# Mutating a minibinder against a Micrococcales nitroreductase

The target is a nitroreductase from Micrococcales.

Target sequence: MRTANRVSIQLYRRTGGKVASSAKGLPVLLITVRGRRTGRLHTVPVVYLEHDGGLLVFGSAGGASVEPAWFRNVRSSGRVQIEVGQERYDADADVADDDRRDRLWHDVVLPRAPFFASYQVRAAGRTIPVALLTPVRP

Starting binder: NEEEIFPKMMAKILAVFIDLQEEFGFDIDEDDFLREVKKEAREVLKESGYSEEQIESFMKFFEELIKEVKEEEESEDVDDDDD

Structure prediction before any mutation:
């Protein structure tokens, strides 16, 4: 999936972050995070939801049984760069604990993005994590 | 208006990438995934009313982009992002 990811990043940047005719009705951002072992920067496109002045992102990987590496790197770093449309900025990444994650999931995520319910079923044995990205003041 | 056609096609293909990635997760072979993306891309562009000439021109560009990315990867250290 390395090639597919890089191609999608190229398309994202050339469109100014515009997505047409789906992404399951959600907007997309690019998240850049430093790898916890290599120190290399990794960029991935992910869907997001606006919430409380920040952006919610999800370590869902389509319901894969293993949490995606980019999200594990987010846990380790706590700081990311985001690209939303044509805007790029740093953000603090706050990975919700179990209680907050469950409240966000039930009260915010599922009402707005019900397809995540099937991802949670598919994820078998892990709770899909949620992180809130908050812009860092200049 | 040609200035708006090219970006609109890219935006539709980006949606195809994201939707198929969520449908398959990371459990599909990458060559198979890219093949499905190309197949769906042609259908989405055809349904959007682009001419066969426009679609083939774009798909040629898209094929070249995939090829260029693969060539760059072959020249790099292949360590993954799951460190």
């Amino acid at each position: 999936m390395r090639t597919a990811n890089r191609v999608s990043i190229q398309l994202y940047r050339r469109t100014g972050g515009k997505v047409a005719s789906s992404a399951k009705g959600l907007p997309v951002l690019l998240i850049t995070v430093r790898g916890r072992r290599t120190g290399r920067l990794h960029t991935v496109p992910v869907v997001y939801l606006e919430h409380d002045g920040g952006l919610l992102v999800f370590g869902s990987a389509g319901g894969a049984s293993v949490e995606p590496a980019w999200f594990r790197n987010v846990r380790s770093s706590g700081r990311v760069q985001i690209e939303v449309g044509q805007e790029r900025y740093d953000a603090d990444a706050d990975v919700a604990d179990d209680d907050r994650r469950d409240r966000l999931w039930h009260d915010v995520v599922l009402p707005r993005a019900p397809f995540f319910a099937s991802y949670q079923v598919r994820a078998a044995g892990r709770t899909i994590p949620v992180a809130l990205l908050t812009p860092v003041r200049p | 208006n040609e200035e708006e056609i090219f970006p609109k096609m890219m935006a539709k293909i980006l949606a195809v990438f994201i939707d198929l990635q969520e449908e398959f997760g990371f459990d599909i072979d990458e060559d198979d995934f890219l093949r499905e993306v190309k197949k769906e891309a042609r259908e989405v562009l055809k349904e959007s009313g682009y001419s066969e000439e426009q679609i083939e021109s774009f798909m040629k560009f898209f094929e070249e982009l995939i090829k260029e990315v693969k060539e760059e990867e072959e020249s790099e250290d292949v360590d993954d992002d799951d460190d």

Every structure and binding outcome here is a computed prediction, with no experimental measurement behind it.

## 1. Positions 22, 30 and 76

This mutant changes binder glutamate 22 to arginine, glutamate 30 to glycine and glutamate 76 to lysine. Glu22 hydrogen-bonds to target Tyr119, Glu30 to the target backbone from Met1 to Ala4, and Glu76 forms salt bridges with target Arg2 and Arg6.

Under these mutations, interaction with the target is predicted to be strongly disfavoured. No reliable binding pose emerges. Removing acids from beside the target's positively charged first helix is a plausible cause, but the mutations' effects cannot be separated.

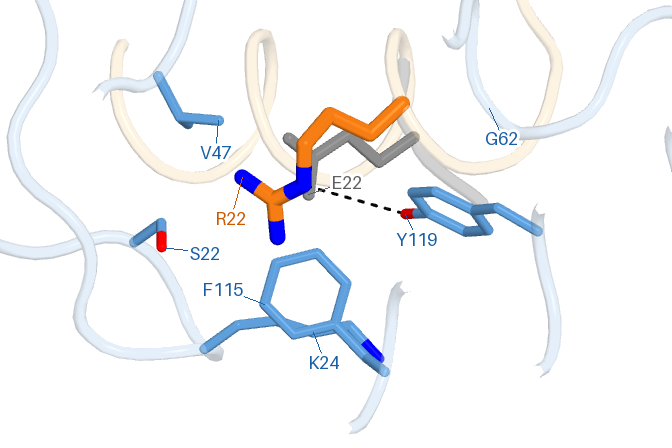
Glutamate 22 to arginine near target Lys24, Phe115 and Tyr119, with the old side chain gray, the new one orange and target residues blue. In every panel, a dashed line is a polar contact in that particular model; the discussion ignores those that don't recur across predictions.

## 2. Position 26

The mutation is phenylalanine 26 to tyrosine, in a binder loop that rests against target Ala61.

It yields a predicted binder about equivalent to the parent sequence and is not kept. Tyr26 still meets Ala61, and its hydroxyl appears to add nothing useful.

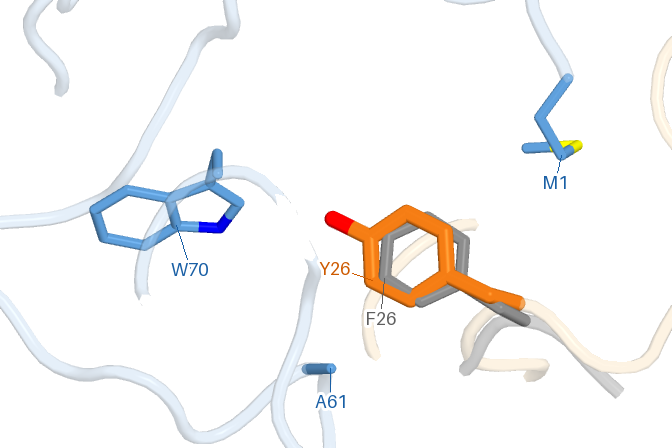
Phenylalanine 26 to tyrosine, with target Met1, Ala61 and Trp70.

## 3. Position 14

Binder leucine 14 to phenylalanine alters a first-helix residue nestled among target Ser8, Leu11, Tyr12 and Val19.

Relative to the parent sequence, the modelled interaction is neither stronger nor weaker, so leucine stays. The ring keeps those neighbours and also reaches target Val28, suggesting room for either hydrophobic side chain.

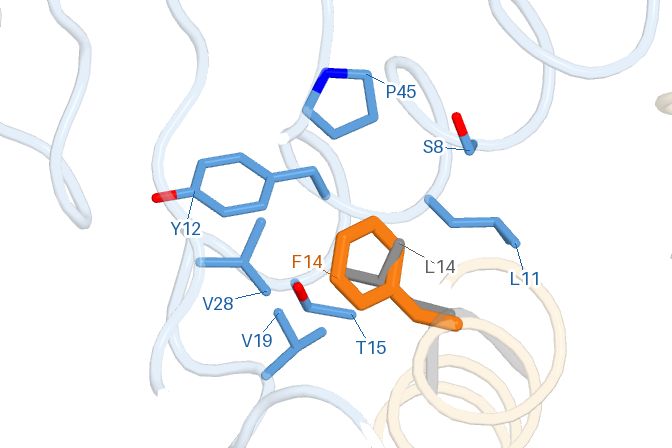
Leucine 14 to phenylalanine among target Leu11, Tyr12, Val19 and Val28.

## 4. Position 82

Aspartate 82 to asparagine removes a charge from the binder's acidic tail, where Asp82 hydrogen-bonds through its backbone to target Arg36.

Put simply, the mutant is predicted to stick more tightly, and it becomes the parent sequence. Asn82 only grazes Arg36. Binder Asp83 trades its bond to target Arg37 for one to His42, and binder Ala11 gains contact with target Lys18. The benefit may come from the tail resettling, since the new side chain's contacts do not explain it.

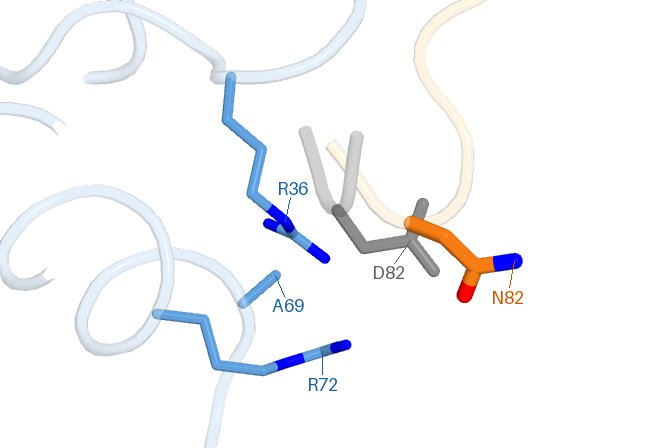
Aspartate 82 to asparagine, with target Arg36, Ala69 and Arg72.

## 5. Positions 17, 22 and 77

The binder mutations are phenylalanine 17 to serine, glutamate 22 to arginine and aspartate 77 to glutamate. Phe17 covers target Ala4, Val7, Ser8 and Leu11, Glu22 bonds to target Tyr119 and Arg122, and Asp77 has no lasting contact.

Here the mutations lower predicted binding sharply and are dropped. Ser17 only hydrogen-bonds to target Ser8, Arg22 lies against target Lys24 and Tyr119, and Glu77 stays free. Uncovering a hydrophobic patch and placing arginine beside lysine could both contribute.

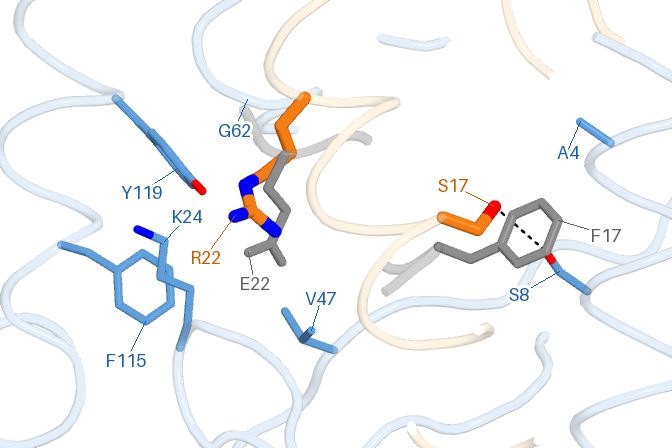
Glutamate 22 to arginine and phenylalanine 17 to serine, with target Ala4, Ser8, Lys24 and Tyr119.

## 6. Position 15

Alanine 15 to glutamine lengthens a side chain in the binder's first helix that touches Ser22 in a target loop.

This mutant should, by prediction, bind less avidly than the parent sequence, which stands. Gln15 shifts to target Val19 and Ala20. Backbone hydrogen bonds between binder Ala11 and target Ala20 disappear, as does binder Asp19's bond to target Ala23. The long polar side chain probably unsettles the loop's fit.

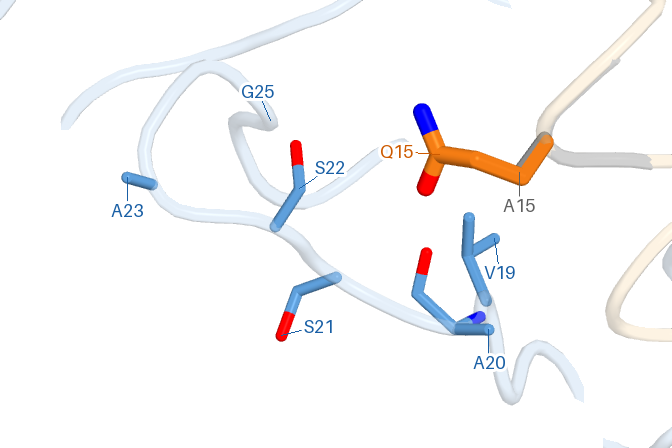
Alanine 15 to glutamine beside target Val19, Ala20 and Ser22.

## 7. Position 15

Binder alanine 15 to glutamate places a charge at the same contact with target Ser22.

Under this mutation, the computed interaction is disfavoured, and alanine is retained. Glu15 leans on target Val19, and the Ala11 link to target Ala20 is again lost. As neutral glutamine behaves similarly, charge alone is unlikely to be the cause.

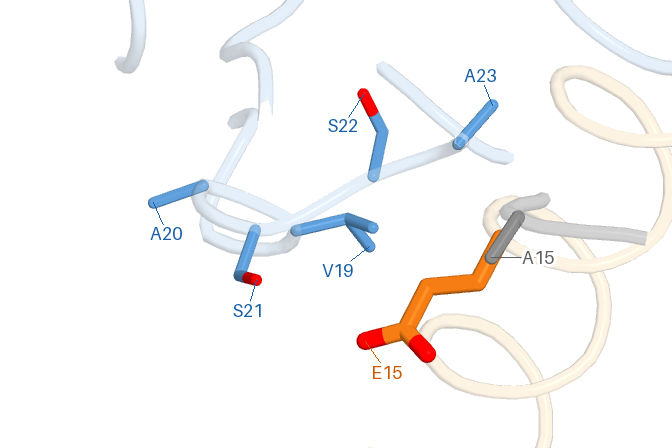
Alanine 15 to glutamate beside target Val19, Ala20 and Ser22.

## 8. Positions 23, 70 and 80

This mutant combines binder glutamate 23 to arginine, lysine 70 to glutamate and aspartate 80 to asparagine. Glu23 brushes target Arg122, Lys70 contacts target Thr3, and Asp80 rests on target His42.

The combination yields a looser predicted binder and is set aside. Positions 23 and 70 keep their partners, while Asn80 leaves His42 and skims target Arg2. Binder Ala11 and Asp19 lose hydrogen bonds to target Ala20 and Ser22. These distant losses may matter, but their cause is unclear.

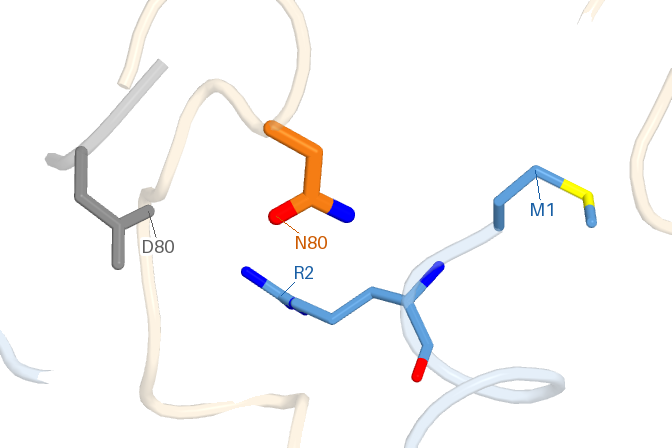
Aspartate 80 to asparagine near target Met1 and Arg2, with the old binder superimposed on the new pose.

## 9. Position 22

Glutamate 22 to methionine replaces the binder acid that hydrogen-bonds to target Tyr119 and, through its backbone, to Arg122.

Relative to the parent sequence, the predicted interaction is stronger, and Met22 is carried forward. It packs among target Lys24, Val47, Phe115 and Tyr119, while binder Ile18 gains contact with target Pro45. This largely hydrophobic pocket seems to suit a flexible, uncharged side chain better than glutamate, and probably better than arginine.

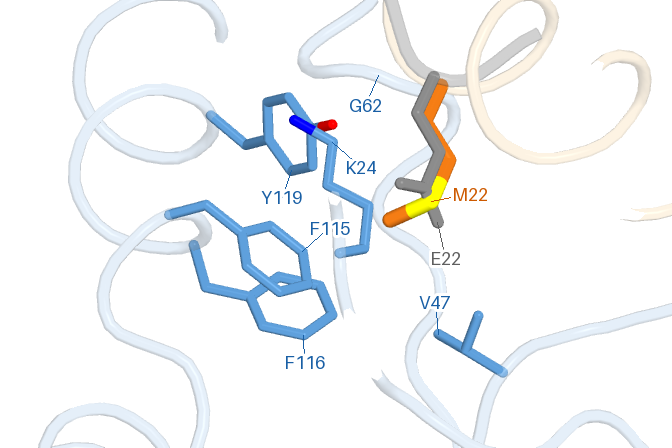
Glutamate 22 to methionine among target Lys24, Val47, Phe115 and Tyr119.

## 10. Positions 15, 17 and 82

The binder mutations are alanine 15 to methionine, phenylalanine 17 to methionine and asparagine 82 to aspartate. Ala15 touches target Ser22, Phe17 spans target Ala4, Val7, Ser8 and Leu11, and Asn82 now has a backbone bond to target Arg36.

Put simply, the mutant is expected to stick about as before, and the parent sequence remains. Met15 keeps Ser22, Met17 keeps Ala4 and Val7, and Asp82 lightly meets Arg36 and Arg37. Length alone therefore seems not to be the problem at position 15, although opposing effects could cancel. The Ala11 link to target Ala20 is lost here too, so it may be dispensable.

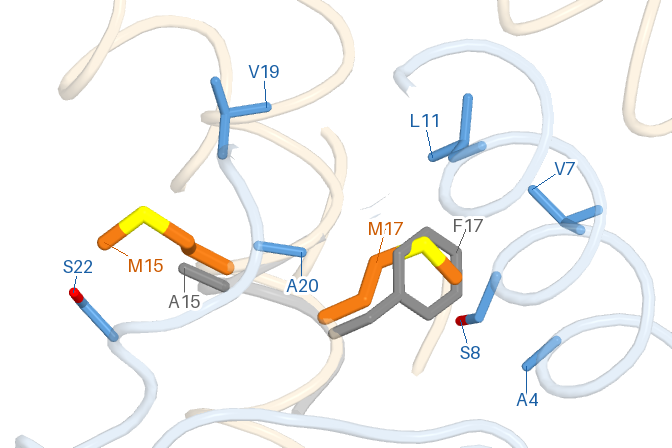
Phenylalanine 17 to methionine and alanine 15 to methionine, with target Ala4, Val7, Leu11 and Ser22.

## 11. Position 19

Aspartate 19 to methionine changes a binder residue that hydrogen-bonds to target Ser22 and the backbone of Ala23.

Here the mutation lowers predicted binding and is discarded. Met19 finds no stable partner, although binder Ile18 picks up target Ala23. The loop apparently needs a short hydrogen-bond acceptor, a role methionine fills poorly.

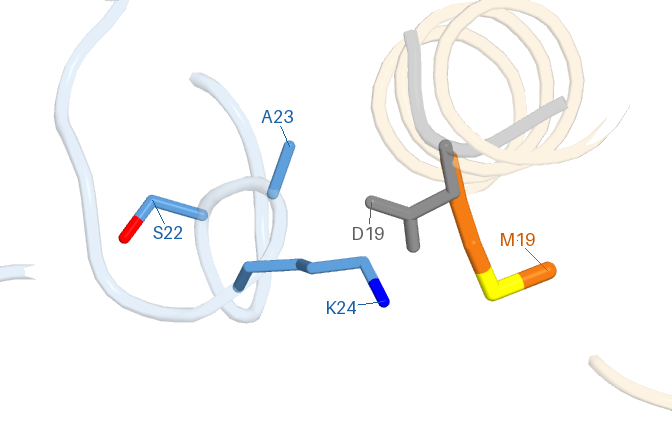
Aspartate 19 to methionine beside target Ser22, Ala23 and Lys24.

## 12. Positions 11, 18 and 66

This mutant takes binder alanine 11 to arginine, isoleucine 18 to tyrosine and isoleucine 66 to phenylalanine. Ala11 contacts target Lys18 and Ala20, Ile18 sits on target Pro45, and Ile66 grazes target Thr3 and Val7.

It is expected to bind far less avidly than the parent sequence and goes no further. Yet contacts expand: Arg11 adds target Thr15, Tyr18 adds Ser8, Val19 and Val28, and Phe66 settles against Thr3 and Val7. The contacts do not explain the decline, though crowding or a buried tyrosine hydroxyl might.

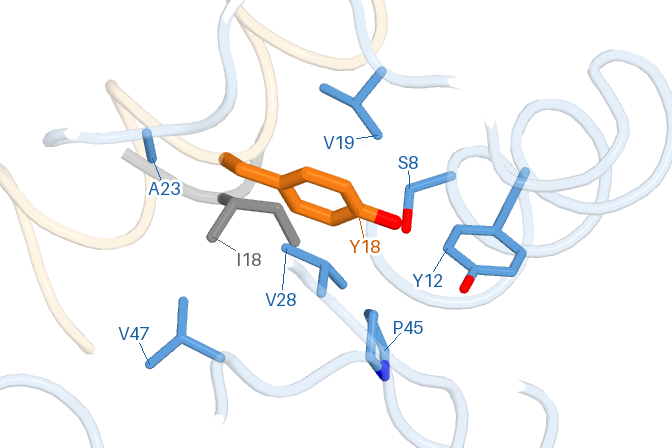
Isoleucine 18 to tyrosine among target Ser8, Val19, Val28 and Pro45.

## 13. Positions 18, 30 and 69

The binder mutations are isoleucine 18 to valine, glutamate 30 to aspartate and valine 69 to glutamate. Ile18 touches target Pro45, Glu30 caps the start of the target's first helix, and Val69 lies against target Thr3, Arg6 and Val7.

Under these mutations, the predicted interaction is favoured, and all three enter the parent sequence. Val18 contacts target Val28, and Asp30 preserves the cap at Thr3 and Ala4. Glu69 forms a salt bridge with Arg6 as binder Glu73 loses its own. Binder Asp19 and Phe26 also gain target Lys24 and Trp70, respectively. A closer overall fit is plausible, but no single mutation can be credited.

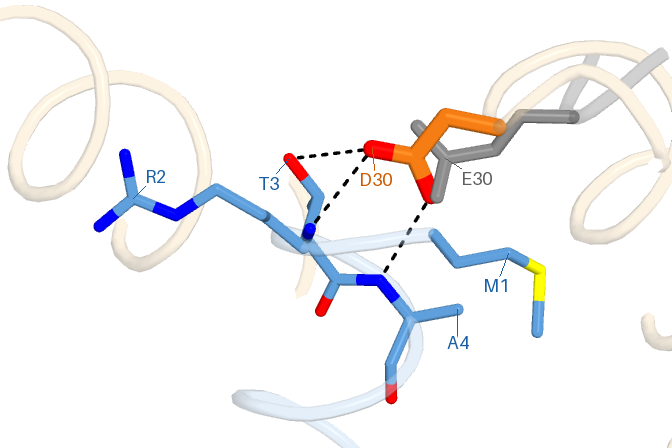
Glutamate 30 to aspartate beside target Met1, Arg2, Thr3 and Ala4.

## 14. Position 73

Glutamate 73 to asparagine alters the binder's third helix, where Glu73 touches target Arg2 and Arg6 and hydrogen-bonds to Thr3.

The mutation yields a modelled binder roughly equivalent to the parent sequence and is not adopted. Asn73 retains Arg2 and the Thr3 bond. Its charge may matter little now that binder Glu69 pairs with Arg6.

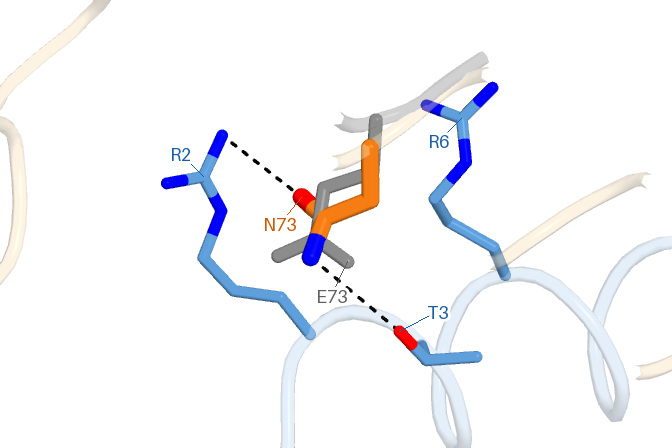
Glutamate 73 to asparagine near target Arg2, Thr3 and Arg6.

## 15. Positions 19, 34 and 65

This mutant combines binder aspartate 19 to asparagine, leucine 34 to valine and leucine 65 to proline. Asp19 bonds to target Ser22, Ala23 and Lys24, Leu34 contacts target Thr3 and Ala4, and Leu65 contacts target Val7 and Gln10.

Relative to the parent sequence, the predicted interaction is much weaker, and the mutant is dropped. It has no dependable pose. Proline could disrupt the binder's third helix, though weaker loop bonding or packing may also contribute.

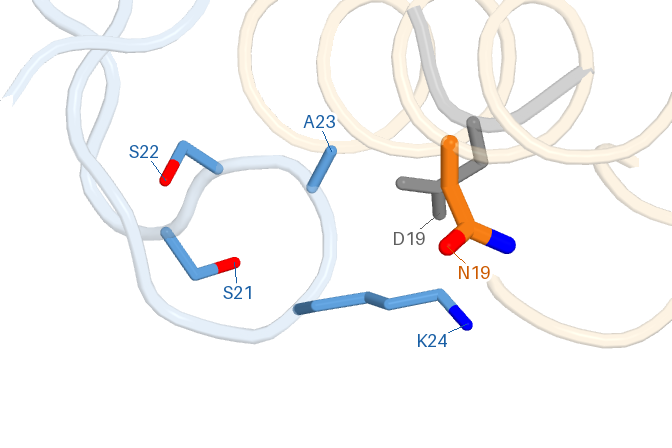
Aspartate 19 to asparagine beside target Ser22, Ala23 and Lys24.

## 16. Positions 25, 72 and 73

The binder mutations are glycine 25 to aspartate, glutamate 72 to methionine and glutamate 73 to arginine. Gly25 skims target Met1 and Ala61, Glu72 touches target Arg6, and Glu73 meets target Arg2, Thr3 and Arg6.

Put simply, the mutant is predicted to stick much as before, leaving the parent sequence unchanged. Asp25 and Met72 only brush target Ala64 and Arg6, respectively. Arg73 keeps its neighbours and bonds to the backbone of target Met1. These positions appear tolerant, even of charge reversal at 73.

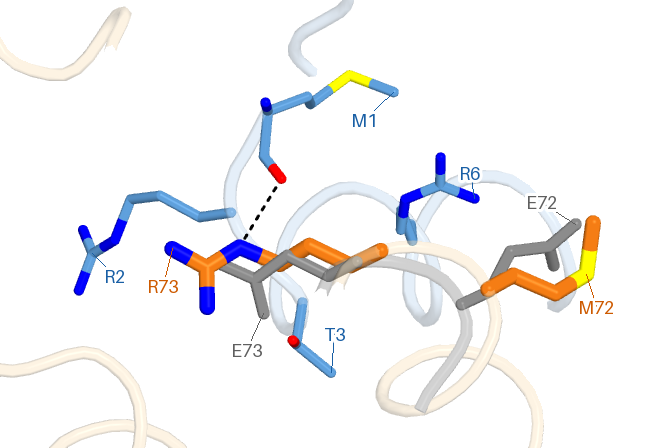
Glutamate 73 to arginine and glutamate 72 to methionine, with target Met1, Arg2, Thr3 and Arg6.

## The resulting design

The best design is mutant 13, carrying Val18, Met22, Asp30, Glu69 and Asn82. It is predicted to bind far better than the starting binder, with a confidently modelled interface.

Final sequence: NEEEIFPKMMAKILAVFVDLQMEFGFDIDDDDFLREVKKEAREVLKESGYSEEQIESFMKFFEELIKEEKEEEESEDVDDDND

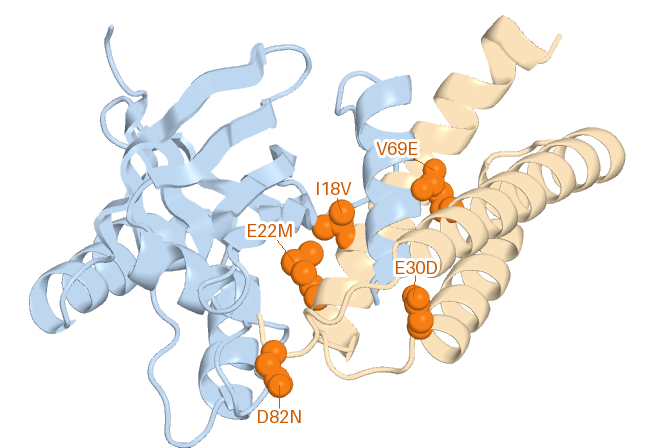
The final complex, with the target pale blue, the binder pale orange and side chains that differ from the start as orange spheres.

## What the predictions favour

The predictions favour hydrophobic binder residues at 14 and 17 along the target's first helix, a compact one at 18 near target Val28, and methionine at 22 against target Val47, Phe115 and Tyr119. An aromatic ring fits at 26.

Polar contacts frame this core. Binder Asp19 holds the target loop from Ser22 to Lys24, an acid at 30 caps the first helix, and Glu69 pairs with target Arg6. The tail, with asparagine at 82, lies along target Arg36 to His42. The preferences at 18, 30 and 69 rest on combined mutations.

Avoid glutamine or glutamate at binder position 15 and methionine at 19. Serine at 17, tyrosine at 18, arginine at 22, glycine at 30 and proline at 65 are suspect, though tested only in combination. Extra contacts alone do not ensure stronger predicted binding.